# Mutations in a minibinder against UPF0235 protein Rvan_3519

The target is UPF0235 protein Rvan_3519 from Rhodomicrobium.

Target sequence: MRPERTGSGPMDLPATAKPDGVLLHVRLTPKASSARVAGVEAFDGKPVLKAYVTTPPEDGKANAALVVLVASWLGVPKSSVSMAAGQKSRLKTVAVAGKADDLLAKIAICLDVAAKKEGERDG

Starting binder sequence: QPLEPLTIEVDGETFTISNEKVRHVLRSGGYTRLWKVPFRGDTLYVLLFMFVDENGRDYIRARVYFDKQNLLYAIDVNAETGEIADEIRRRYAQ

Folding the sequences together gives this model.
Amino acid sequence: MRPERTGSGPMDLPATAKPDGVLLHVRLTPKASSARVAGVEAFDGKPVLKAYVTTPPEDGKANAALVVLVASWLGVPKSSVSMAAGQKSRLKTVAVAGKADDLLAKIAICLDVAAKKEGERDG
Amino acid sequence: QPLEPLTIEVDGETFTISNEKVRHVLRSGGYTRLWKVPFRGDTLYVLLFMFVDENGRDYIRARVYFDKQNLLYAIDVNAETGEIADEIRRRYAQ
Repeated sequence: MRPERTGSGPMDLPATAKPDGVLLHVRLTPKASSARVAGVEAFDGKPVLKAYVTTPPEDGKANAALVVLVASWLGVPKSSVSMAAGQKSRLKTVAVAGKADDLLAKIAICLDVAAKKEGERDG
Repeated sequence: QPLEPLTIEVDGETFTISNEKVRHVLRSGGYTRLWKVPFRGDTLYVLLFMFVDENGRDYIRARVYFDKQNLLYAIDVNAETGEIADEIRRRYAQ
């Protein structure tokens, strides 16, 4: 078995470039046991980042936790991360300010690390 | 007008991004597409995406990164004409 590792063919990242940064497309699950990013899944035929936060969903708590999670996950300042759309939805668009090229590369690397953890044989 | 395949060169080795992959980026609404390419015992990250500059011009961008986000190759191609607008090559150094 070859761990093709999954990434054997091209993949679509859950991100789009903007002149001033990137938009990250996220499916958020609140009230989880831990805050984490768990890779990419297809939702309605489009790639989305799976993300979990421990907060309740209401009153912007999950959105605020998502901003913190994304900033930590990418290693960028929290002030560069904001909600762009989906404030009342599980499907979120998160804006990350910066050089789009650098951010997309970082997203790709961070996803590779996340996929490796999820795909390892740990019981 | 059909876009030509994009040729990427890293330290003397060439890689081709087919017309179909380029068209996929145009049709997908701007989602970034990633390949991972083995290179000398490591992994290159090849990103293909659309970028709109401050003047509203559309480009197809390819960027090749080595470990820890070191840029090795970059090309910008005018999305309408297929002409190369910019191209950068860097040495593969560890």

All structures and outcomes described here are computed predictions; none has been measured experimentally.

## p.Arg33Gln/p.Tyr65Ala

Predicted affinity is lower for p.Arg33Gln/p.Tyr65Ala than for the parent, the best design so far. Neutral Gln33 loses the binder's salt bridge to target Asp12, while Ala65 gives up packing against target Ala105 and a hydrogen bond to the Asp101 backbone. A new bridge from binder Arg63 to target Asp102 apparently cannot compensate.

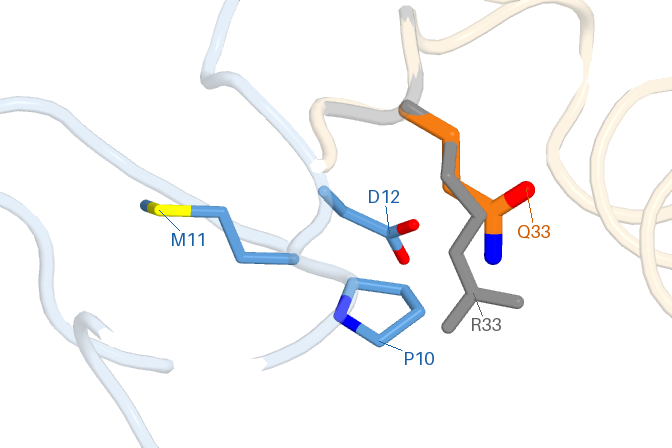
Mutation p.Arg33Gln, old side chain gray and new orange, with target Pro10, Met11 and Asp12 in blue. Here and below, any dashes link polar atoms that lie close in one sampled model; the description keeps to bonds found in a majority of the models.

## p.Tyr45Leu/p.Phe49Gln

Variant p.Tyr45Leu/p.Phe49Gln has far lower predicted affinity and cannot be placed reliably. In the parent's fourth strand, Tyr45 covers target Ala108 and Ile109 and hydrogen-bonds to Asp112, while Phe49 meets target Ala17, Asp101 and Leu104. Removing both rings probably leaves this largely nonpolar surface poorly covered.

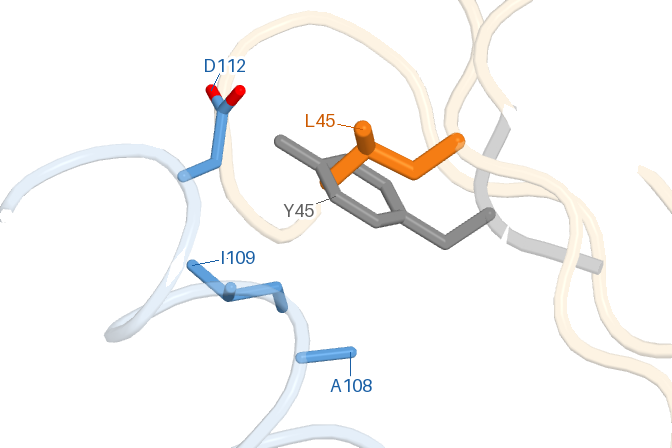
Mutation p.Tyr45Leu with target Ala108, Ile109 and Asp112.

## p.Tyr31His/p.Leu47Phe

With p.Tyr31His/p.Leu47Phe, predicted affinity is much lower and the binding mode uncertain. The parent's loop residue Tyr31 rests against target Pro14, Thr16, His25 and Pro47, and its Leu47 against Leu104 and Ala105 of a target helix. Histidine may underfill the first site, and phenylalanine may crowd the second.

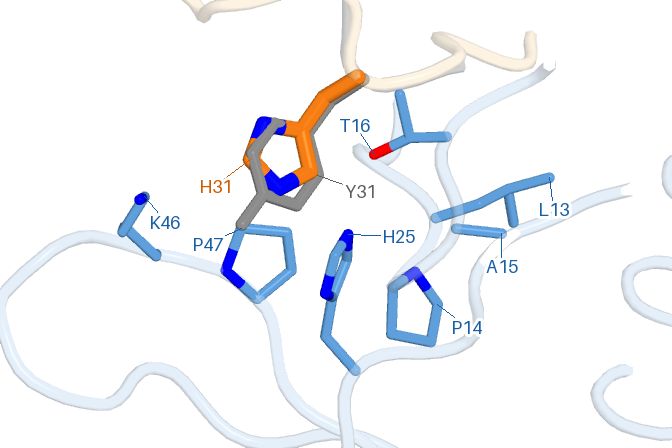
Mutation p.Tyr31His with target Pro14, Thr16, His25 and Pro47.

## p.His24Ala/p.Arg63Lys

Predicted affinity falls sharply for p.His24Ala/p.Arg63Lys, leaving no dependable pose. Alanine cannot form the hydrogen bond from His24, in the binder's helix, to target Asp12. Lysine retains Arg63's charge but lacks its flat guanidinium group, which may pair better with target Asp101.

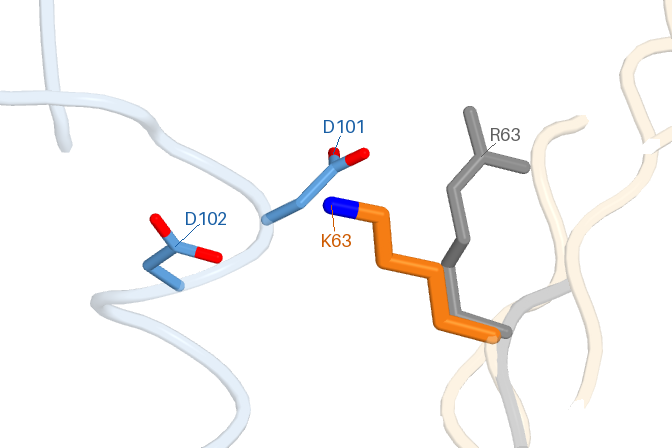
Mutation p.Arg63Lys, laid onto the parent's pose, with target Asp101 and Asp102.

## p.Arg63Tyr/p.Tyr65Ile

Combining p.Arg63Tyr/p.Tyr65Ile gives far lower predicted affinity and a different pose. In the parent, both fifth-strand residues hold target Asp101, Arg63 by a salt bridge and Tyr65 by a hydrogen bond to its backbone. Neither replacement maintains target contact, suggesting that these links help orient the binder.

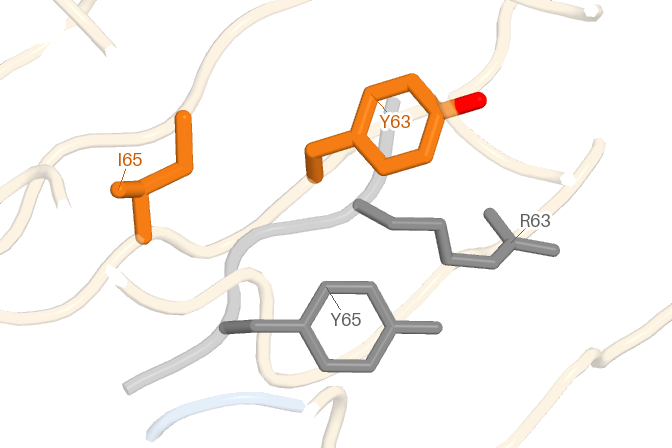
Mutations p.Arg63Tyr/p.Tyr65Ile, with the parent laid onto the variant's pose.

## p.Arg33Val/p.Tyr65Asn

Variant p.Arg33Val/p.Tyr65Asn is lower in predicted affinity. Binder Val33 loses the salt bridge to target Asp12, and the short Asn65 only grazes target Ala105. Binder Arg63 gains links to target Asp102 and the Asp101 backbone, perhaps softening the loss, but binder Phe51 leaves target Pro19.

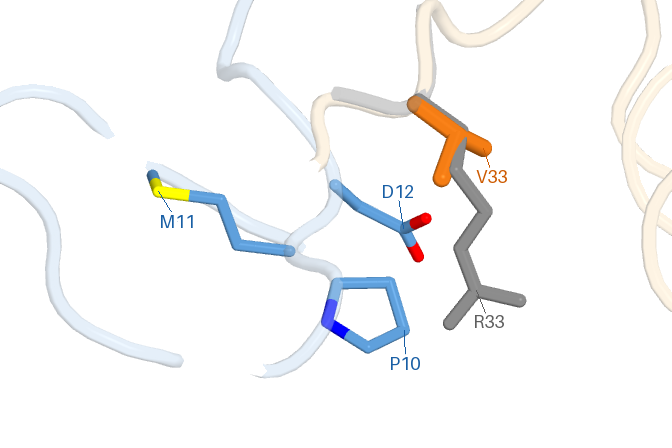
Mutation p.Arg33Val with target Pro10, Met11 and Asp12.

## p.Tyr31Ile/p.Thr32Trp

A large drop in predicted affinity follows p.Tyr31Ile/p.Thr32Trp, with no trustworthy placement. The parent's Thr32 pairs its backbone with target Leu13 and Ala15 and nestles against Leu13 and Leu104. Tryptophan is probably too bulky there, while isoleucine lacks the broad packing face of binder Tyr31.

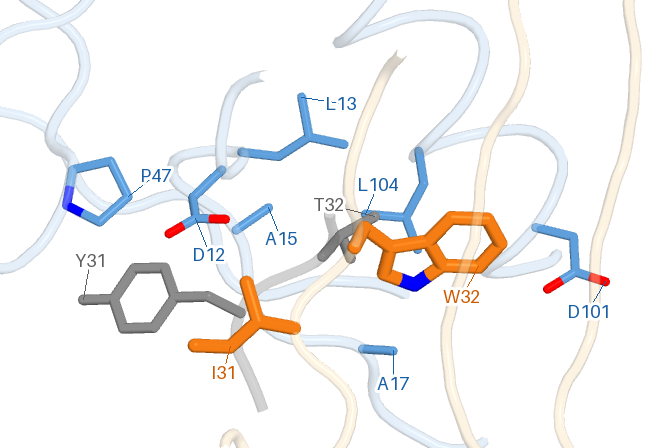
Mutations p.Tyr31Ile/p.Thr32Trp with target Leu13, Ala15, Pro47 and Leu104.

## p.Thr32Met/p.Gln69Arg

For p.Thr32Met/p.Gln69Arg, predicted affinity is far lower and the pose unresolved. Methionine is longer than binder Thr32 and may disturb its backbone pairing. Arginine introduces charge where binder Gln69 lies against the target's nonpolar Ile109, so either mutation could be responsible.

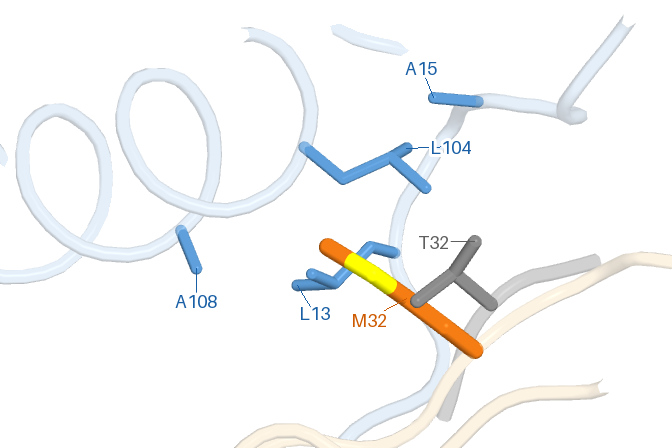
Mutation p.Thr32Met with target Leu13, Ala15, Leu104 and Ala108.

## p.Tyr31Ser/p.Leu47Trp

The pair p.Tyr31Ser/p.Leu47Trp greatly lowers predicted affinity, and no convincing complex emerges. Serine probably cannot span binder Tyr31's site around target Pro14 and Pro47. Tryptophan, like phenylalanine earlier, may overfill the space that binder Leu47 occupies beside target Leu104 and Ala105.

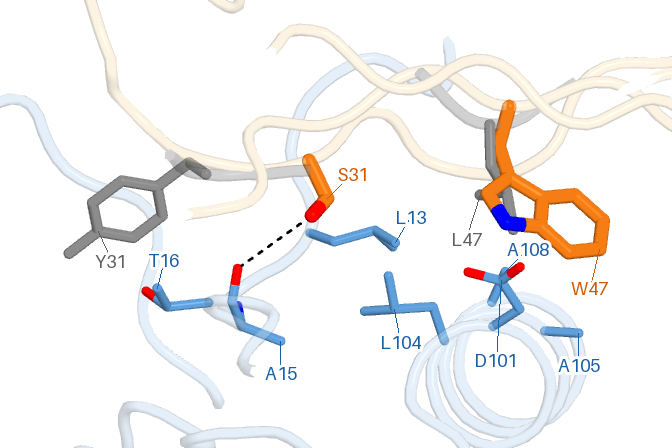
Mutations p.Tyr31Ser/p.Leu47Trp with target Thr16, Leu104, Ala105 and Ala108.

## p.Arg61Phe/p.Tyr65Phe

Predicted affinity is much lower with p.Arg61Phe/p.Tyr65Phe. Binder Phe65 still meets target Ala105, but target Asp101 loses both the Tyr65 hydroxyl and the Arg61 salt bridge. The pose shifts and other contacts lapse, including binder Arg33's bridge to target Asp12, which may explain the size of the drop.

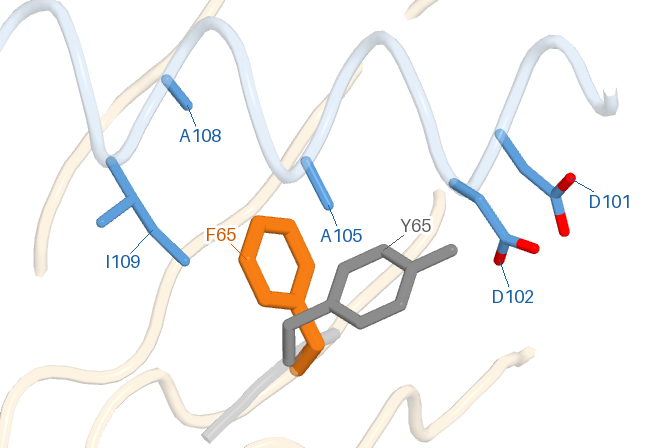
Mutation p.Tyr65Phe with target Asp101, Asp102 and Ala105.

## p.Tyr31Ala/p.Arg61Phe

Variant p.Tyr31Ala/p.Arg61Phe shows lower predicted affinity. Binder Ala31 loses the tyrosine's packing and merely brushes target Asp12, while uncharged Phe61 no longer engages target Asp101. Binder Thr32 also loses its backbone hydrogen bond to target Ala15, suggesting that the neighboring ring steadies this loop.

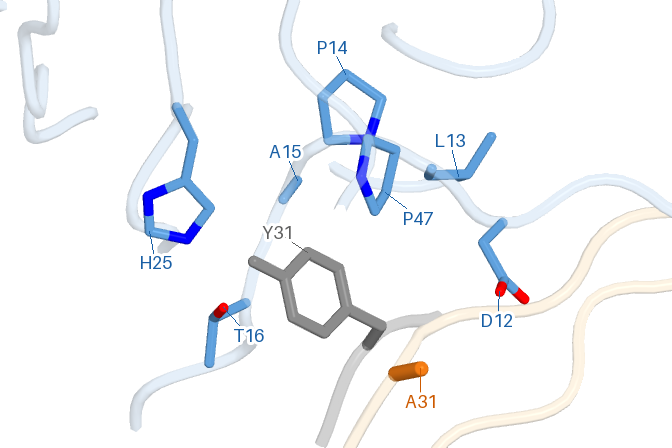
Mutation p.Tyr31Ala with target Asp12, Pro14, Thr16, His25 and Pro47.

## p.Met50Ile/p.Arg63His

With p.Met50Ile/p.Arg63His, predicted affinity is far lower. Binder His63, shorter than arginine and mostly neutral, still touches target Asp101 but forms no salt bridge. That seems the likelier cause, since binder position 50 loses only a glancing contact with target Ala17, though neither mutation is tested alone.

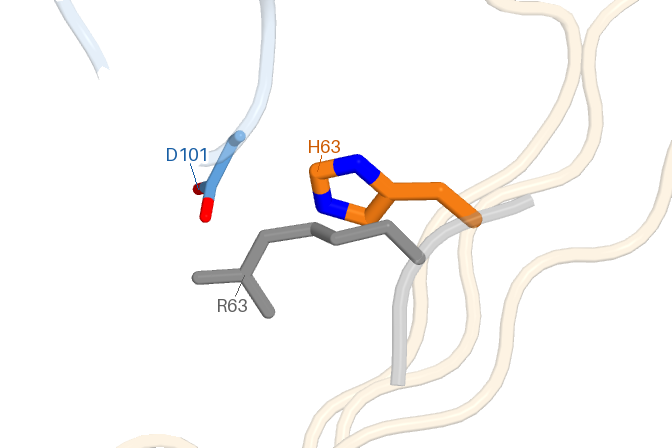
Mutation p.Arg63His with target Asp101.

## p.Met50Arg/p.Asp67Arg

Predicted affinity is higher for p.Met50Arg/p.Asp67Arg, which becomes the parent. Binder Arg50 only skims target Ala17, as methionine does, and loop position 67 has no lasting target contact before or after. The added positive charge might complement the target's aspartates from a distance, but direct contacts do not explain the gain.

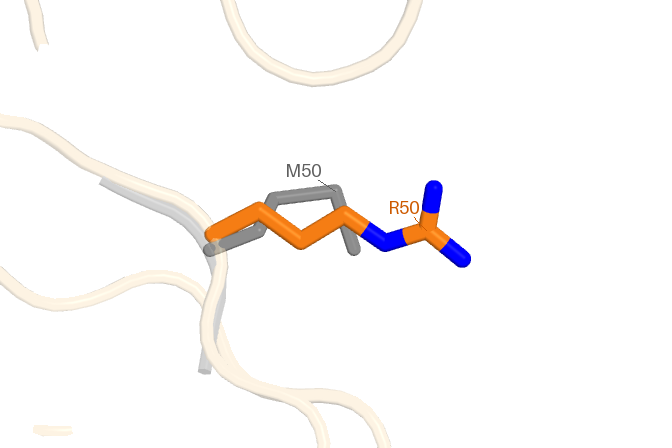
Mutation p.Met50Arg, with no target residue near enough to draw.

## p.Thr16Trp/p.Phe51Glu

Against the new parent, p.Thr16Trp/p.Phe51Glu has lower predicted affinity. Binder Trp16 gains packing against target Pro3, but Glu51 gives up the phenylalanine's fit against target Lys18, Pro19 and Ala100. Binder Arg61 also loses its bridge to target Asp101. A carboxylate probably suits this patch less well than a nonpolar ring.

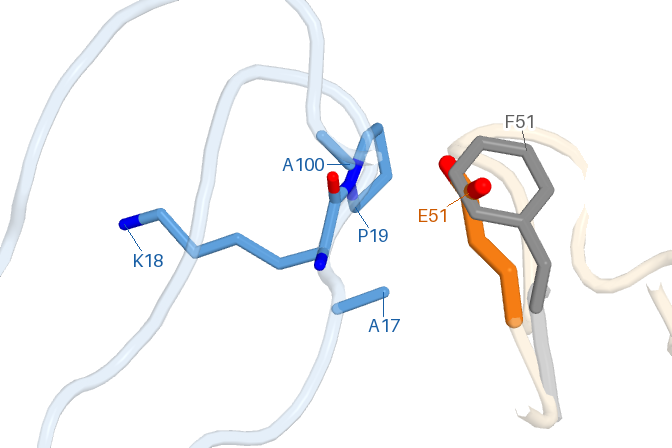
Mutation p.Phe51Glu with target Ala17, Lys18, Pro19 and Ala100.

## p.Leu47Asp/p.Arg63Lys

Variant p.Leu47Asp/p.Arg63Lys is far lower in predicted affinity and lacks a reliable pose. Replacing binder Leu47 with aspartate would bury a charge against target Leu104 and Ala105. Lysine may again be a poor substitute for the arginine facing target Asp101, although its effect is not isolated.

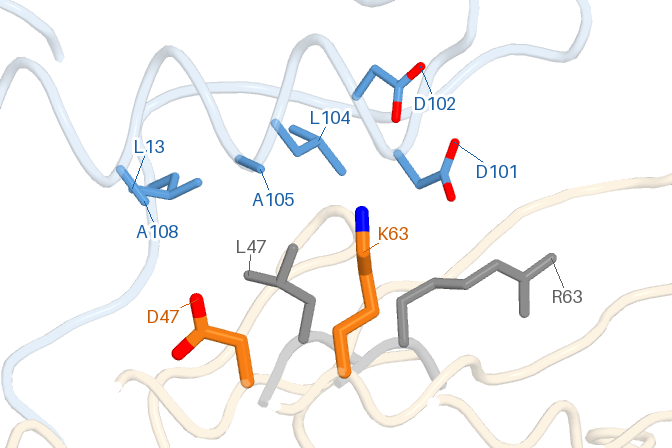
Mutations p.Leu47Asp/p.Arg63Lys with target Asp101, Leu104 and Ala105.

## p.Thr32Lys/p.Arg33Phe

Predicted affinity drops steeply with p.Thr32Lys/p.Arg33Phe, and the binder's placement is doubtful. Lysine brings a long, charged side chain to threonine's site beside target Leu13 and Leu104, probably a poor fit. Phenylalanine cannot reproduce the arginine's salt bridge to target Asp12.

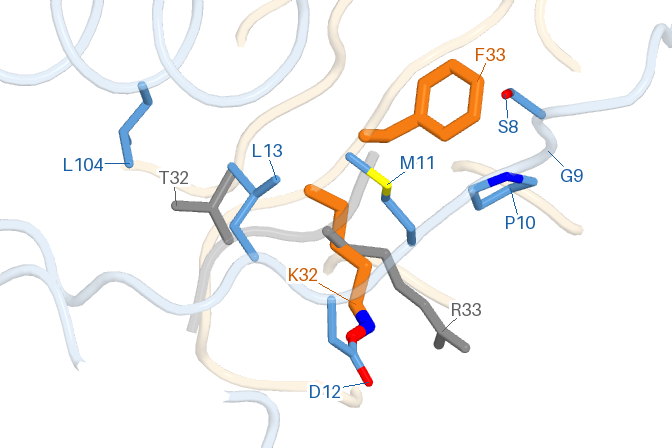
Mutations p.Thr32Lys/p.Arg33Phe with target Pro10, Asp12, Leu13 and Leu104.

## p.Glu13Asp/p.Val46Phe

The pair p.Glu13Asp/p.Val46Phe gives higher predicted affinity and is carried forward. Neither of these binder strand positions touches the target consistently in parent or variant, so contacts leave the gain unexplained. An indirect effect on the binder's sheet is possible.

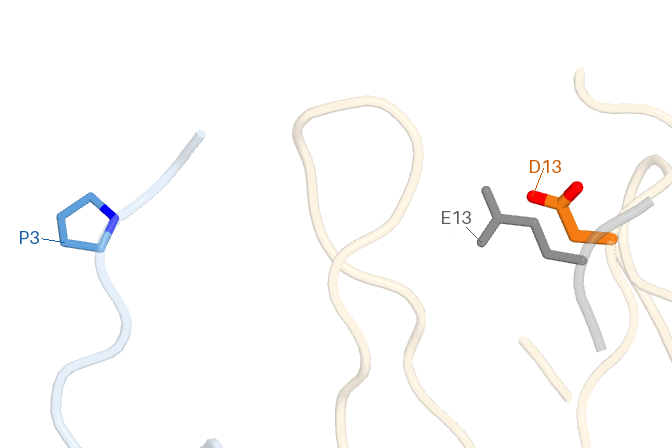
Mutation p.Glu13Asp with target Pro3.

## p.Lys21Asp/p.Phe66Asp

For p.Lys21Asp/p.Phe66Asp, predicted affinity is higher, and both mutations are kept. Binder helix position 21 only grazes target Pro10 before and after, while loop residue Asp66 newly brushes target Ile109. Elsewhere, binder Pro38 gains packing against target Thr6, and binder Phe49 against target Asp101, so the benefit may be indirect.

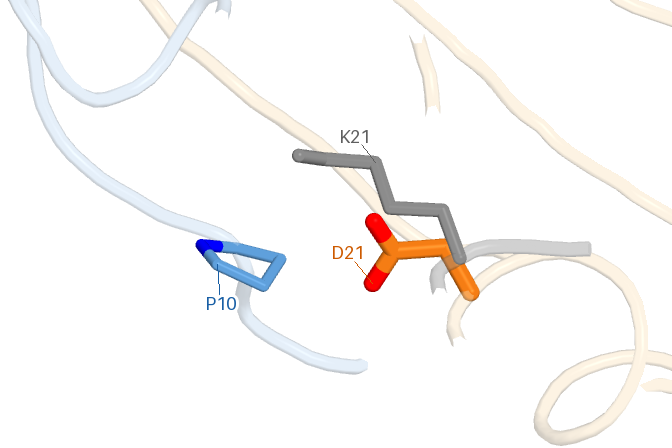
Mutation p.Lys21Asp with target Pro10.

## p.Glu13Asp/p.Lys21Asp/p.Val46Phe/p.Met50Arg/p.Phe66Asp/p.Asp67Arg

The best design overall carries these six mutations and has far higher predicted affinity than the starting binder.

Final binder sequence: QPLEPLTIEVDGDTFTISNEDVRHVLRSGGYTRLWKVPFRGDTLYFLLFRFVDENGRDYIRARVYDRKQNLLYAIDVNAETGEIADEIRRRYAQ

Its confidently modelled interface also takes in the target's N-terminus. Binder Thr14 and Thr16 form backbone hydrogen bonds with target Met1, and binder Phe15, Trp35, Val37 and Phe46 gather around target Pro3.

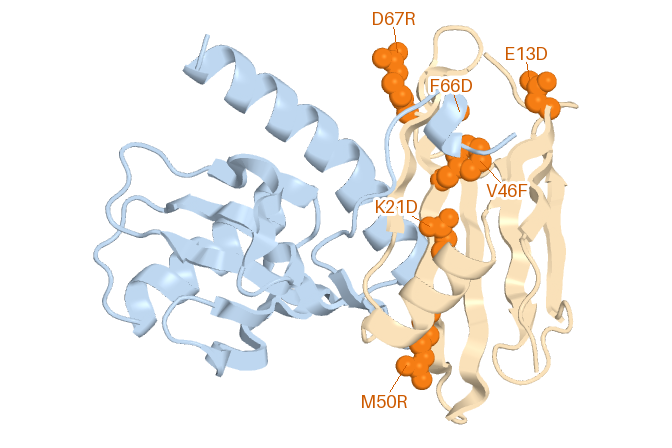
The final complex, target pale blue and binder pale orange, with side chains that differ from the start as orange spheres.

The predictions favor a binder whose residues 32, 34 and 36 pair with the target backbone between Ser8 and Ala15, with a compact threonine at 32 and a broad ring at 31. Against the target helix and its neighboring residues, they favor a medium aliphatic side chain at binder position 47 and aromatics at 45, 49 and 51. The target's aspartates are best met by polar partners: binder His24 and Arg33 for Asp12; Arg61, Arg63 and Tyr65 for Asp101; and Lys36 and Tyr45 for Asp112.

Because mutations come in pairs, these preferences remain inferences. The predictions disfavor bulk or charge at binder positions 32 and 47, removal of the interface rings, and replacement of the bridging arginines. They favor keeping that core intact and varying positions with little direct target contact.